The target was a DUF4145 domain-containing protein from Alphaproteobacteria, or possibly one domain of it. Its binding site consisted mostly of loops bearing both hydrophobic and charged side chains. All structures and outcomes described here were predicted computationally, and none was measured.

The target sequence was: MPLAIAAPKYFSDAPDFEYVCPECNVGFLVPDQNTFNKIEPTHSAAAHGHEAFDPDWIEYRFSVMCVCNKHDCGEVAFVSGKGSVDQRYGYDGHPEYYEHFIIKSFVPSPHLCYIPPETPDDVERQLKKSFSLYWVEVSAAANALRASLEALLDELKVPAQQKSKKGDTIRMSLHRRLDAWSDTHKDHAELCYSLKEVGNLGSHGETVKAKHYLAALEIYSYVLKQLFENDAQKMKELAKSIQEEIKPKKG

The starting design, a 64-residue minibinder, was: SAEELMEMMYSILSDEEAEQLIEYLRQYGGVVNASPEVRAITKKLIPVMKTEELKALQRIIAAM

The predicted pose of the binder on its target:
């Protein structure tokens, strides 16, 4: 199933990206072209004198300001990063140079998935941290996504500790917490194993691909919607809670 | 009121545009992940509706 969101960390020639404003969630952050600035640092400029010099050696640093197009919102974001020169083939089939820019900072970050309004504060905080880290380092964003999932399990009262055979209190792994959660929320827990796997890659120092992180966000957003915006699920949880309150304890 | 917000939307959007936006919001809850087509439809509402009206409209549709 194709991803609903494309969040490319790059653009060509001029900033053309458009993200939903993280402040109002209904407007869009629009790059102000008058604020787009690119500068070639001295070490890059010095390379122009090399006998083997090629335009693909050029390095840029850039910045641009974005403003929310909802006038009564007025949020502002600053975007910065790196640039280079690359080649593509023009309409006539001849190579042409173009500028390629990679975003390394986006402050405040747009939301990279839908967050239901009733999402618990700790869950939302970690998820917003994950969005901010996406531009900097996807593996760090994946780690923050894992932290959001841990916070979710805490809010849902899923055990985080267990007793060892010796009687010591030990921390449960995320895997074991998801196993415990699956006893009552099998489908949601099954979806969240993929989030655990993406987060584990990040913590082990392995490269996390943006597409896998974004797919994990889509799955997580779906789970959050089912838990906090699904009327049928809310009624199911209410009914289960009532049953647990009135039934006697049995062995 | 929910009826006033829906009437405002239909006064701005064609029936086809409104149907596309409604279908998307019911399924996804917001426009963060929206296709270029749904984003373009949303932008038609931006200069006309206040921020709180748009938030309320999206929540009403998502709850349908």
């Amino acid at each position: 199933m194709p991803l609903a969101i494309a969040a490319p960390k790059y653009f060509s020639d001029a900033p053309d990206f458009e993200y939903v404003c993280p402040e109002c969630n209904v407007g869009f952050l629009v790059p102000d072209q008058n604020t787009f600035n690119k500068i070639e640092p001295t070490h890059s400029a010095a390379a122009h004198g090399h006998e083997a010099f090629d335009p693909d050696w050029i390095e840029y640093r850039f910045s641009v300001m974005c403003v929310c197009n909802k006038h009564d919102c007025g949020e502002v974001a600053f975007v910065s990063g790196k640039g280079s020169v690359d080649q593509r083939y023009g309409y006539d089939g001849h190579p042409e140079y173009y500028e390629h820019f990679i975003i390394k900072s986006f402050v405040p970050s747009p939301h990279l998935c839908y967050i239901p309004p009733e999402t618990p504060d700790d869950v939302e905080r970690q998820l917003k941290k994950s969005f901010s880290l996406y531009w900097v380092e996807v593996s760090a964003a994946a780690n923050a996504l894992r932290a959001s999932l841990e916070a979710l399990l805490d809010e849902l009262k899923v055990p985080a500790q267990q007793k060892s055979k010796k009687g010591d209190t030990i921390r449960m792994s995320l895997h074991r917490r998801l196993d415990a959660w699956s006893d009552t929320h099998k489908d949601h827990a099954e979806l969240c194993y993929s989030l655990k796997e993406v987060g584990n890659l990040g913590s082990h120092g392995e490269t996390v691909k943006a597409k896998h992180y974004l797919a994990a966000l889509e799955i997580y957003s779906y789970v959050l919607k089912q838990l906090f915006e699904n009327d049928a699920q809310k009624m199911k949880e209410l009914a289960k809670s009532i049953q647990e309150e009135i039934k006697p304890k049995k062995g | 009121s929910a009826e006033e917000l829906m009437e405002m939307m239909y006064s701005i959007l064609s029936d086809e545009e409104a149907e596309q936006l409604i279908e998307y919001l019911r399924q996804y809850g917001g426009v963060v992940n929206a296709s270029p087509e749904v984003r373009a439809i949303t932008k038609k509402l931006i200069p006309v509706m206040k921020t709180e009206e748009l938030k309320a409209l999206q929540r009403i549709i998502a709850a349908m």

Each trial edited the best binder so far, termed the parent. Edited residues always belong to the binder, and the residues they contacted belong to the target.

Trial 1 combined Tyr28Pro, Asn33Thr and Arg39Ala. In a binder loop, Tyr28 had grazed Tyr114 and Lys225 and Asn33 had rested on Ile5, while Arg39 in helix 3 had hydrogen-bonded to the Glu18 backbone and lain against Phe28. The variant was predicted to perform far worse than the parent. No reliable pose emerged, although alanine could not have supplied arginine's reach or side-chain hydrogen bonding.

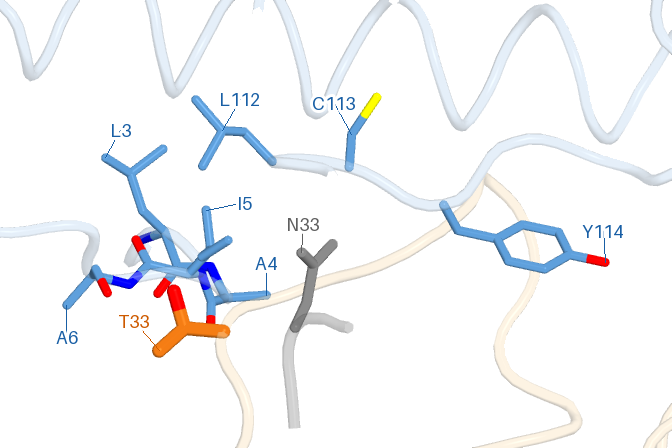
Asn33Thr is overlaid on the parent's pose near target Ile5 and Leu112, with the old side chain gray, the new one orange and target residues blue. Each close-up shows one of several predicted models, with close polar atoms joined by dashes; some don't hold up in repeat predictions, and the text doesn't count them.

Trial 2 introduced Gln27Arg, Gly29Leu and Leu54Lys. Gln27 in helix 2 had brushed Lys225, loop residue Gly29 had brushed Tyr114 and Lys225, and Leu54 in helix 4 had packed against Val26 and Lys70. With these edits, affinity was expected to fall sharply. The binder could not be placed confidently, but a lysine may have been unwelcome between hydrophobic Val26 and positively charged Lys70.

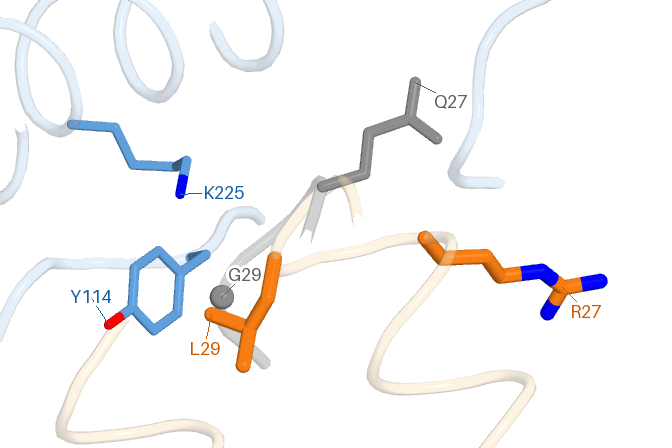
Gln27Arg and Gly29Leu are overlaid on the parent's pose beside target Tyr114 and Lys225.

Trial 3 made Arg39Lys, Leu54Lys and Lys55Ala. Arg39 had engaged Glu18 and Phe28, Leu54 had met Val26 and Lys70, and neighbouring Lys55 had leaned on Cys24. The edits were predicted to leave a far poorer binder. Its placement was uncertain, and retaining a positive charge at position 39 had not sufficed in this combination.

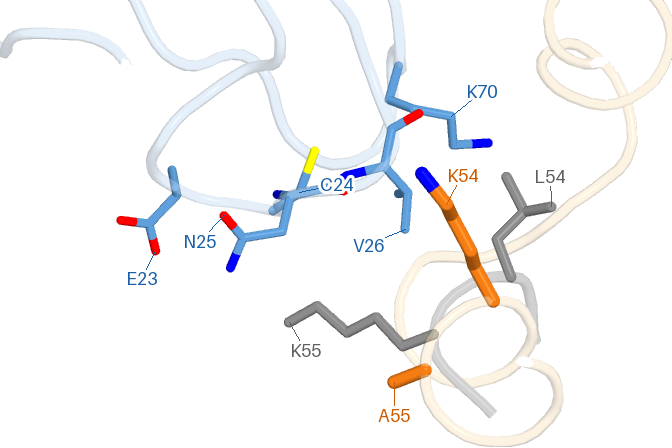
Leu54Lys and Lys55Ala are overlaid on the parent's pose near target Cys24, Val26 and Lys70.

Trial 4 tested Gly29Pro, Asn33Ile and Thr51Ser. Gly29 had skimmed Tyr114 and Lys225, Asn33 had contacted Ile5, and Thr51 in helix 4 had hydrogen-bonded to Asp72 through both backbone and side chain. Relative to the parent, the edits greatly lowered predicted affinity. Serine kept a hydroxyl, and without a dependable pose the loss could not be assigned to any one edit.

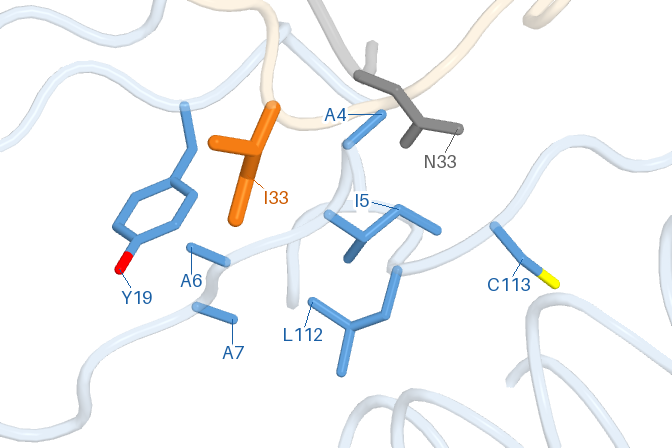
Asn33Ile is shown with target Ile5, Tyr19 and Leu112.

Trial 5 comprised Val31Ala, Val32Glu and Lys43Thr. In the loop, Val31 had sat against Val20 and Val32 against Leu112 and Cys113, while Lys43 in helix 3 had formed a salt bridge with Glu18 and lain along Phe28. Predicted affinity sank below the parent's. No pose was trustworthy, but placing a carboxylate on a hydrophobic patch and removing a salt bridge were both plausible costs.

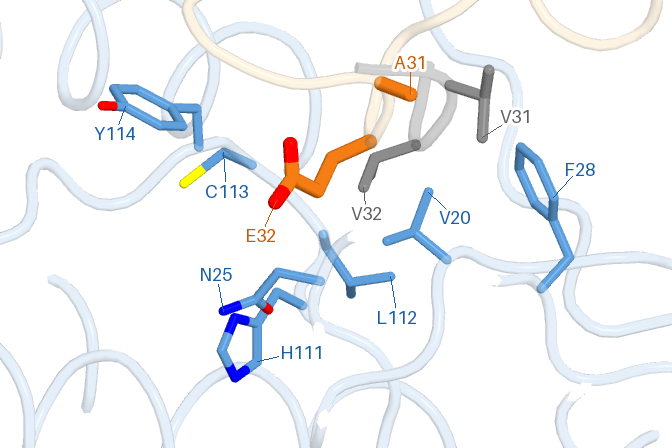
Val32Glu and Val31Ala are shown with target Val20, Leu112 and Cys113.

Trial 6 brought together Gly30Tyr, Lys43Gln, Lys50Tyr and Lys55Trp. In separate loops, Gly30 had grazed Tyr114 and Lys50 had grazed Lys70 and Asp72; Lys43 had paired with Glu18, and Lys55 had touched Cys24. The variant was predicted to perform far worse than the parent. It found no clear pose, perhaps because it added three bulky rings while giving up the charge facing Glu18.

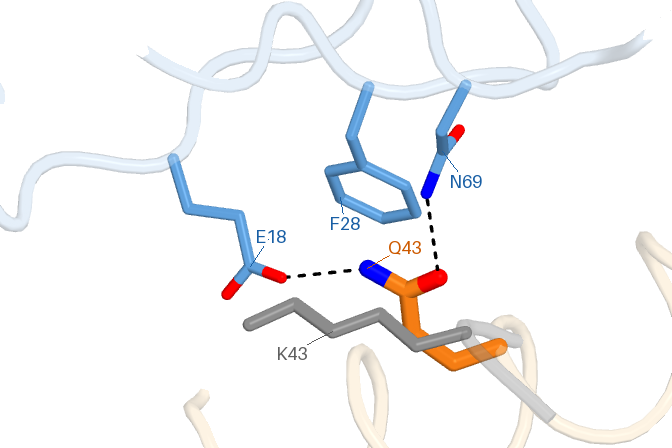
Lys43Gln is shown with target Glu18, Phe28 and Asn69.

Trial 7 carried Arg26Lys, Tyr28Trp, Gly30Lys and Leu54Met. The first three positions had made only glancing contact around Tyr114 and Lys225, whereas Leu54 had pressed against Val26 and Lys70. With these edits, affinity was expected to fall. Three substitutions preserved the general chemistry of their positions, and the modelled complex was too uncertain to explain the decline.

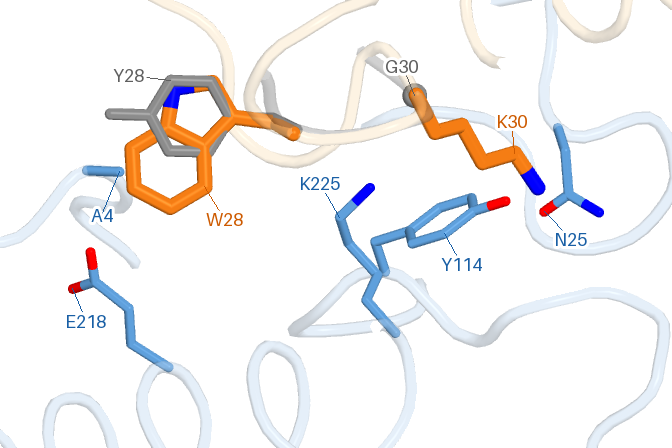
Tyr28Trp and Gly30Lys are overlaid on the parent's pose near target Tyr114 and Lys225.

Trial 8 applied Gly29Trp, Asn33Met, Thr51Tyr and Leu54Phe. Gly29 had bordered Tyr114 and Lys225, Asn33 had met Ile5, Thr51 had bonded to Asp72, and Leu54 had rested on Val26 and Lys70. The set was predicted to yield a much poorer binder. No pose was convincing; since every replacement was larger, crowding was a possible cause.

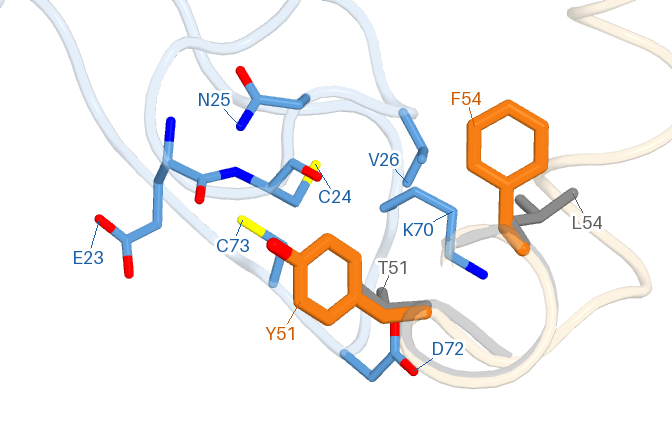
Thr51Tyr and Leu54Phe are overlaid on the parent's pose near target Val26, Lys70 and Asp72.

Trial 9 joined Lys43Arg to Leu54Ala, Lys55Ala and Gln58His. Lys43 had bridged to Glu18; along helix 4, Leu54 had contacted Val26 and Lys70, Lys55 had contacted Cys24, and Gln58 had brushed Asn25 and Val26. The edits lowered computed affinity far below the parent's. The pose was unresolved, but the two alanines may have stripped too much packing surface from helix 4.

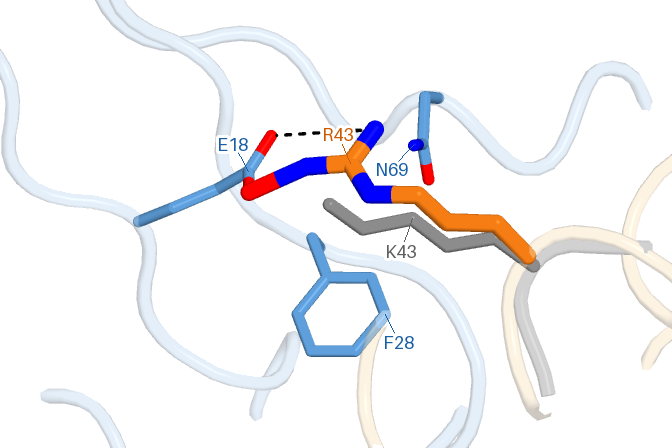
Lys43Arg is shown with target Glu18, Phe28 and Asn69.

Trial 10 combined Gly30Lys, Asn33Val, Arg39Ser and Lys43His. Gly30 had skimmed Tyr114, Asn33 had touched Ile5, and Arg39 and Lys43 had each engaged Glu18 and Phe28. Predicted affinity dropped far beneath the parent's. No reliable complex was obtained, though losing both long, basic side chains opposite Glu18 could have contributed.

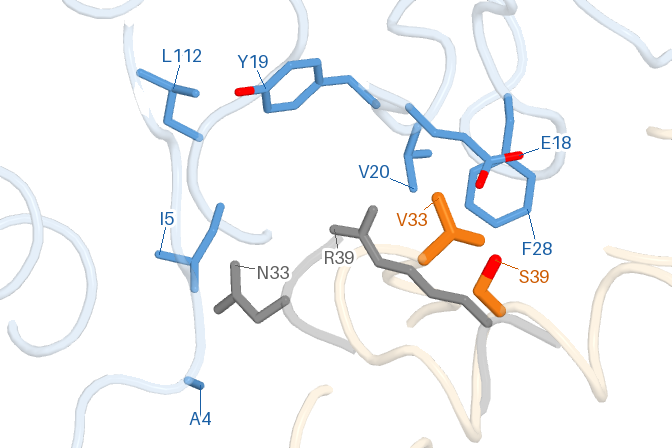
Asn33Val and Arg39Ser are overlaid on the parent's pose near target Ile5, Glu18 and Phe28.

Trial 11 introduced Val31Asn, Asn33Lys and Lys50Glu. Val31 had packed against Val20 and Asn33 against Ile5, while Lys50 had only just reached Lys70 and Asp72. The variant was predicted to perform worse than the parent. Its contacts could not be established, but polar asparagine may have been a poor substitute for a hydrophobic residue at position 31.

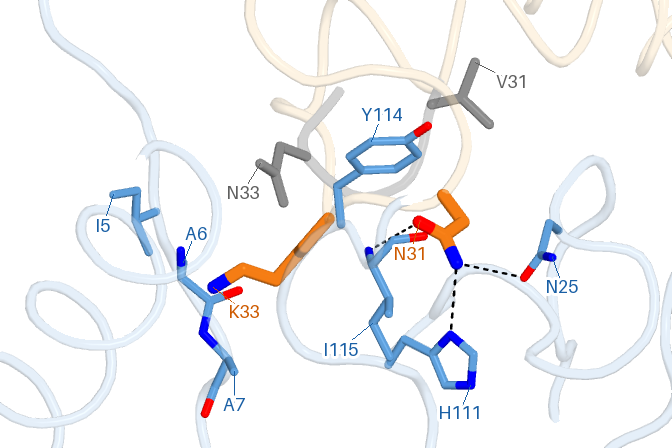
Asn33Lys and Val31Asn are shown with target Ile5, His111 and Tyr114.

Trial 12 made Gln27Asp, Gly30Met, Asn33Val and Ile46Leu. Gln27 and Gly30 had grazed Lys225 and Tyr114, respectively, and Asn33 had met Ile5. Ile46 in helix 3 had nestled against Phe28, Asn69 and Lys70, its backbone hydrogen-bonded to Lys70. With these edits, affinity was expected to decline. The pose was doubtful, so a poorer fit of leucine's different branching remained conjecture.

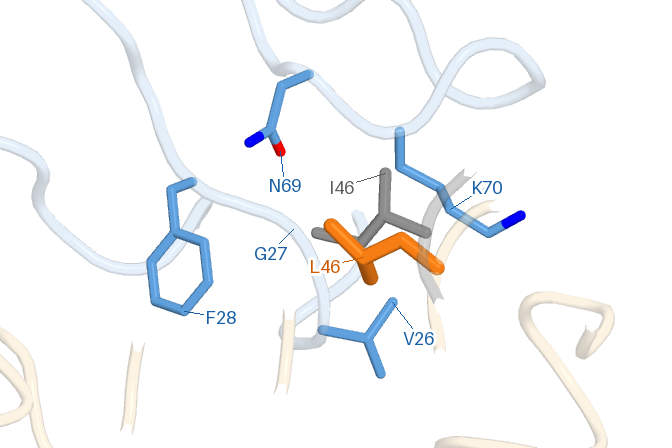
Ile46Leu is shown with target Phe28, Asn69 and Lys70.

Trial 13 applied Gly29Pro, Gly30Asp, Val31Met and Val32Ile. Both glycines had brushed Tyr114, with Gly29 also near Lys225; Val31 had contacted Val20, and Val32 had contacted Leu112 and Cys113. The edits were predicted to give a better binder, and all four were carried forward in the new parent.

The pose shifted. Pro29 and Asp30 now packed against Tyr114, Met31 lay on Phe28, and Ile32 reached Ile5, Val20, His111 and Cys113. Elsewhere, binder Arg39 gained a salt bridge with Glu18, while binder Asn33 left Ile5. Replacing two glycines may have stiffened the loop, and the larger hydrophobic side chains probably filled the target surface better. No edit could be credited alone, and Gly29Pro had fared badly with different partners in trial 4.

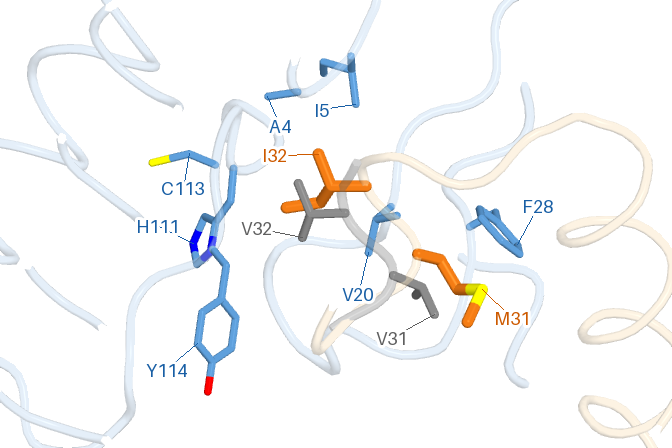
Val32Ile and Val31Met are shown with target Ile5, Val20, Phe28, His111 and Cys113.

Trial 14 tested Thr42Tyr, Lys50Ser and Leu54Val. In the new parent, Thr42 in helix 3 had only skimmed Val26 and Phe28, Lys50 had skimmed Lys70 and Asp72, and Leu54 had rested on Val26 and Lys70. The edits raised predicted affinity above this baseline, and the variant became the parent.

Tyr42 packed against Val26 and Phe28 and hydrogen-bonded to the Val26 backbone. Ser50 remained peripheral, and Val54 retained only the Val26 contact. Binder Thr51 also gained contact with Val26, while binder Lys55 lost Cys24. Tyrosine seemed the likeliest contributor, since its ring can cover hydrophobic surface while its hydroxyl satisfies exposed loop backbone, but it was never tested alone.

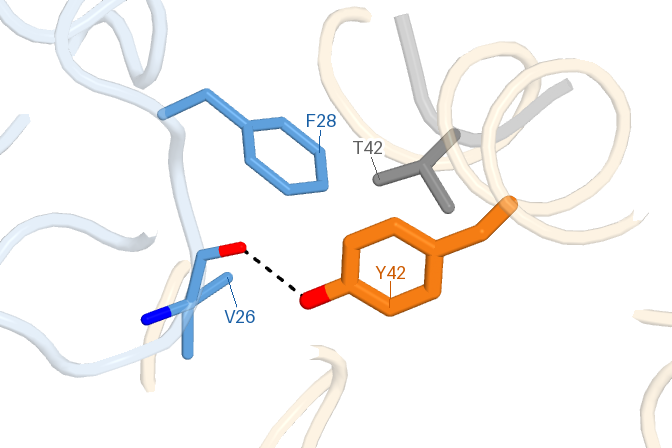
Thr42Tyr is shown with target Val26 and Phe28.

Trial 15 comprised Met6His, Lys43Val, Thr51Val and Ala63Ile. Met6 in helix 1 and Ala63 in helix 4 had lacked steady contacts; Lys43 had engaged Glu18 and Phe28, and Thr51 had engaged Val26 and Asp72. Predicted affinity sank below the parent's. Val43 kept Phe28 but lost the salt bridge. Val51 touched Cys24, Val26, Lys70 and Asp72, yet hydrogen-bonded to Asp72 only through its backbone. His6 made no steady contact, Ile63 reached Lys234, and binder Ile32 lost contact with Leu112. The added packing apparently did not compensate for the lost interactions, notably those with the two carboxylates.

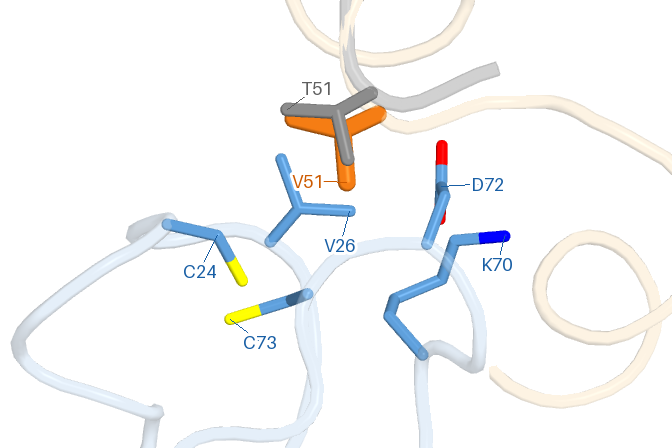
Thr51Val is shown with target Cys24, Val26, Lys70 and Asp72.

Trial 16 carried Met9Leu, Gln27Asn and Ala56Glu. Met9 in helix 1 and Ala56 in helix 4 had made no persistent contact, and Gln27 had merely brushed Lys225. The variant was predicted to perform about on par with the parent, which was retained. Asn27 still grazed Lys225 and the other two stayed off the interface, probably explaining why the edits were tolerated.

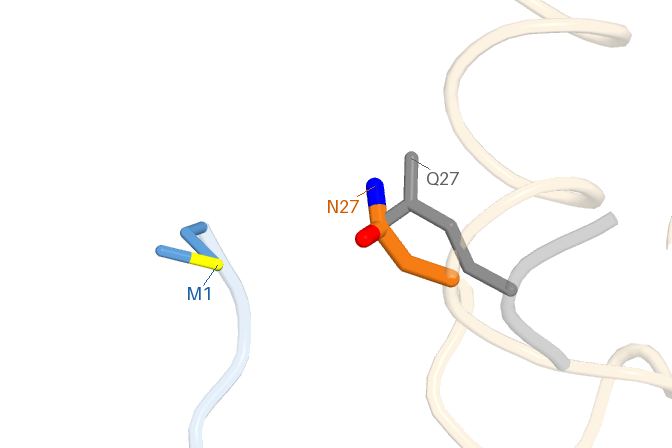
Gln27Asn is shown with target Met1.

Trial 17 combined Glu3Gln, Pro29Met, Arg39His and Thr51Phe. Glu3 in helix 1 had no steady partner, whereas Pro29 had lain against Tyr114, Arg39 had held Glu18 and Phe28, and Thr51 had touched Val26 and bonded to Asp72. With these edits, affinity was expected to fall steeply. No credible pose remained. Histidine is shorter than arginine and mostly neutral, and phenylalanine lacks a hydroxyl, so interactions with both acidic residues may have suffered.

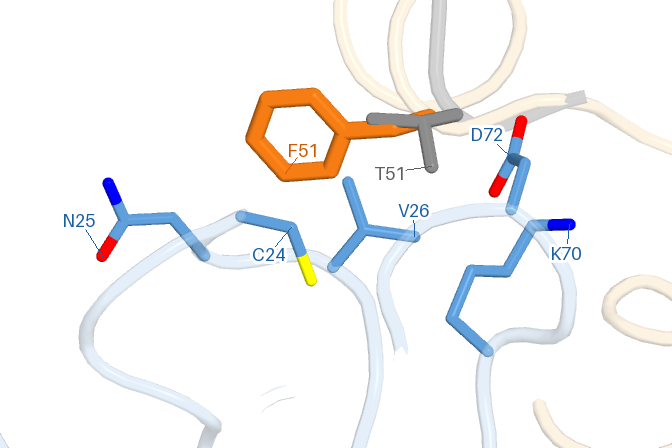
Thr51Phe is overlaid on the parent's pose near target Val26, Lys70 and Asp72.

The best design overall was that of trial 14, predicted to bind far better than the start. It carried Gly29Pro, Gly30Asp, Val31Met, Val32Ile, Thr42Tyr, Lys50Ser and Leu54Val.

Its sequence was: SAEELMEMMYSILSDEEAEQLIEYLRQYPDMINASPEVRAIYKKLIPVMSTEEVKALQRIIAAM

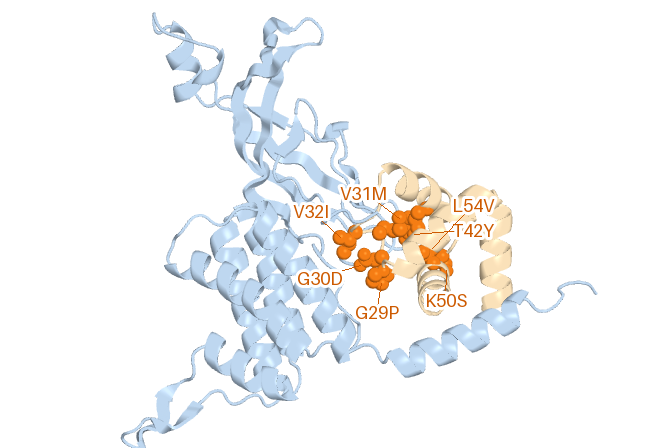
The final complex is shown with the target pale blue, the binder pale orange and side chains that differ from the start as orange spheres.

The predictions favored a binder that covered target Val26 and Phe28 with hydrophobic surface and supplied polar partners around it. Binder Met31, Tyr42, Ile46 and Val54 provided that cover, helped by Lys55 against Val26, and the tyrosine also bonded to the target backbone. Long, basic side chains at binder positions 39 and 43 paired with target Glu18, and the small, hydroxyl-bearing Thr51 bonded to target Asp72. The backbones of binder Ile46 and Met49 held target Lys70. In the binder loop, the favored combination set Pro29 and Asp30 against target Tyr114 and hydrophobic Ile32 against target Val20, His111, Leu112 and Cys113.

The predictions disfavored variants that removed the positive charge at binder position 39 or 43, replaced Thr51, or put polar or charged residues at 31, 32 or 54. Because every trial changed several residues, these preferences were inferences from combinations, best supported where a confident pose showed the contact.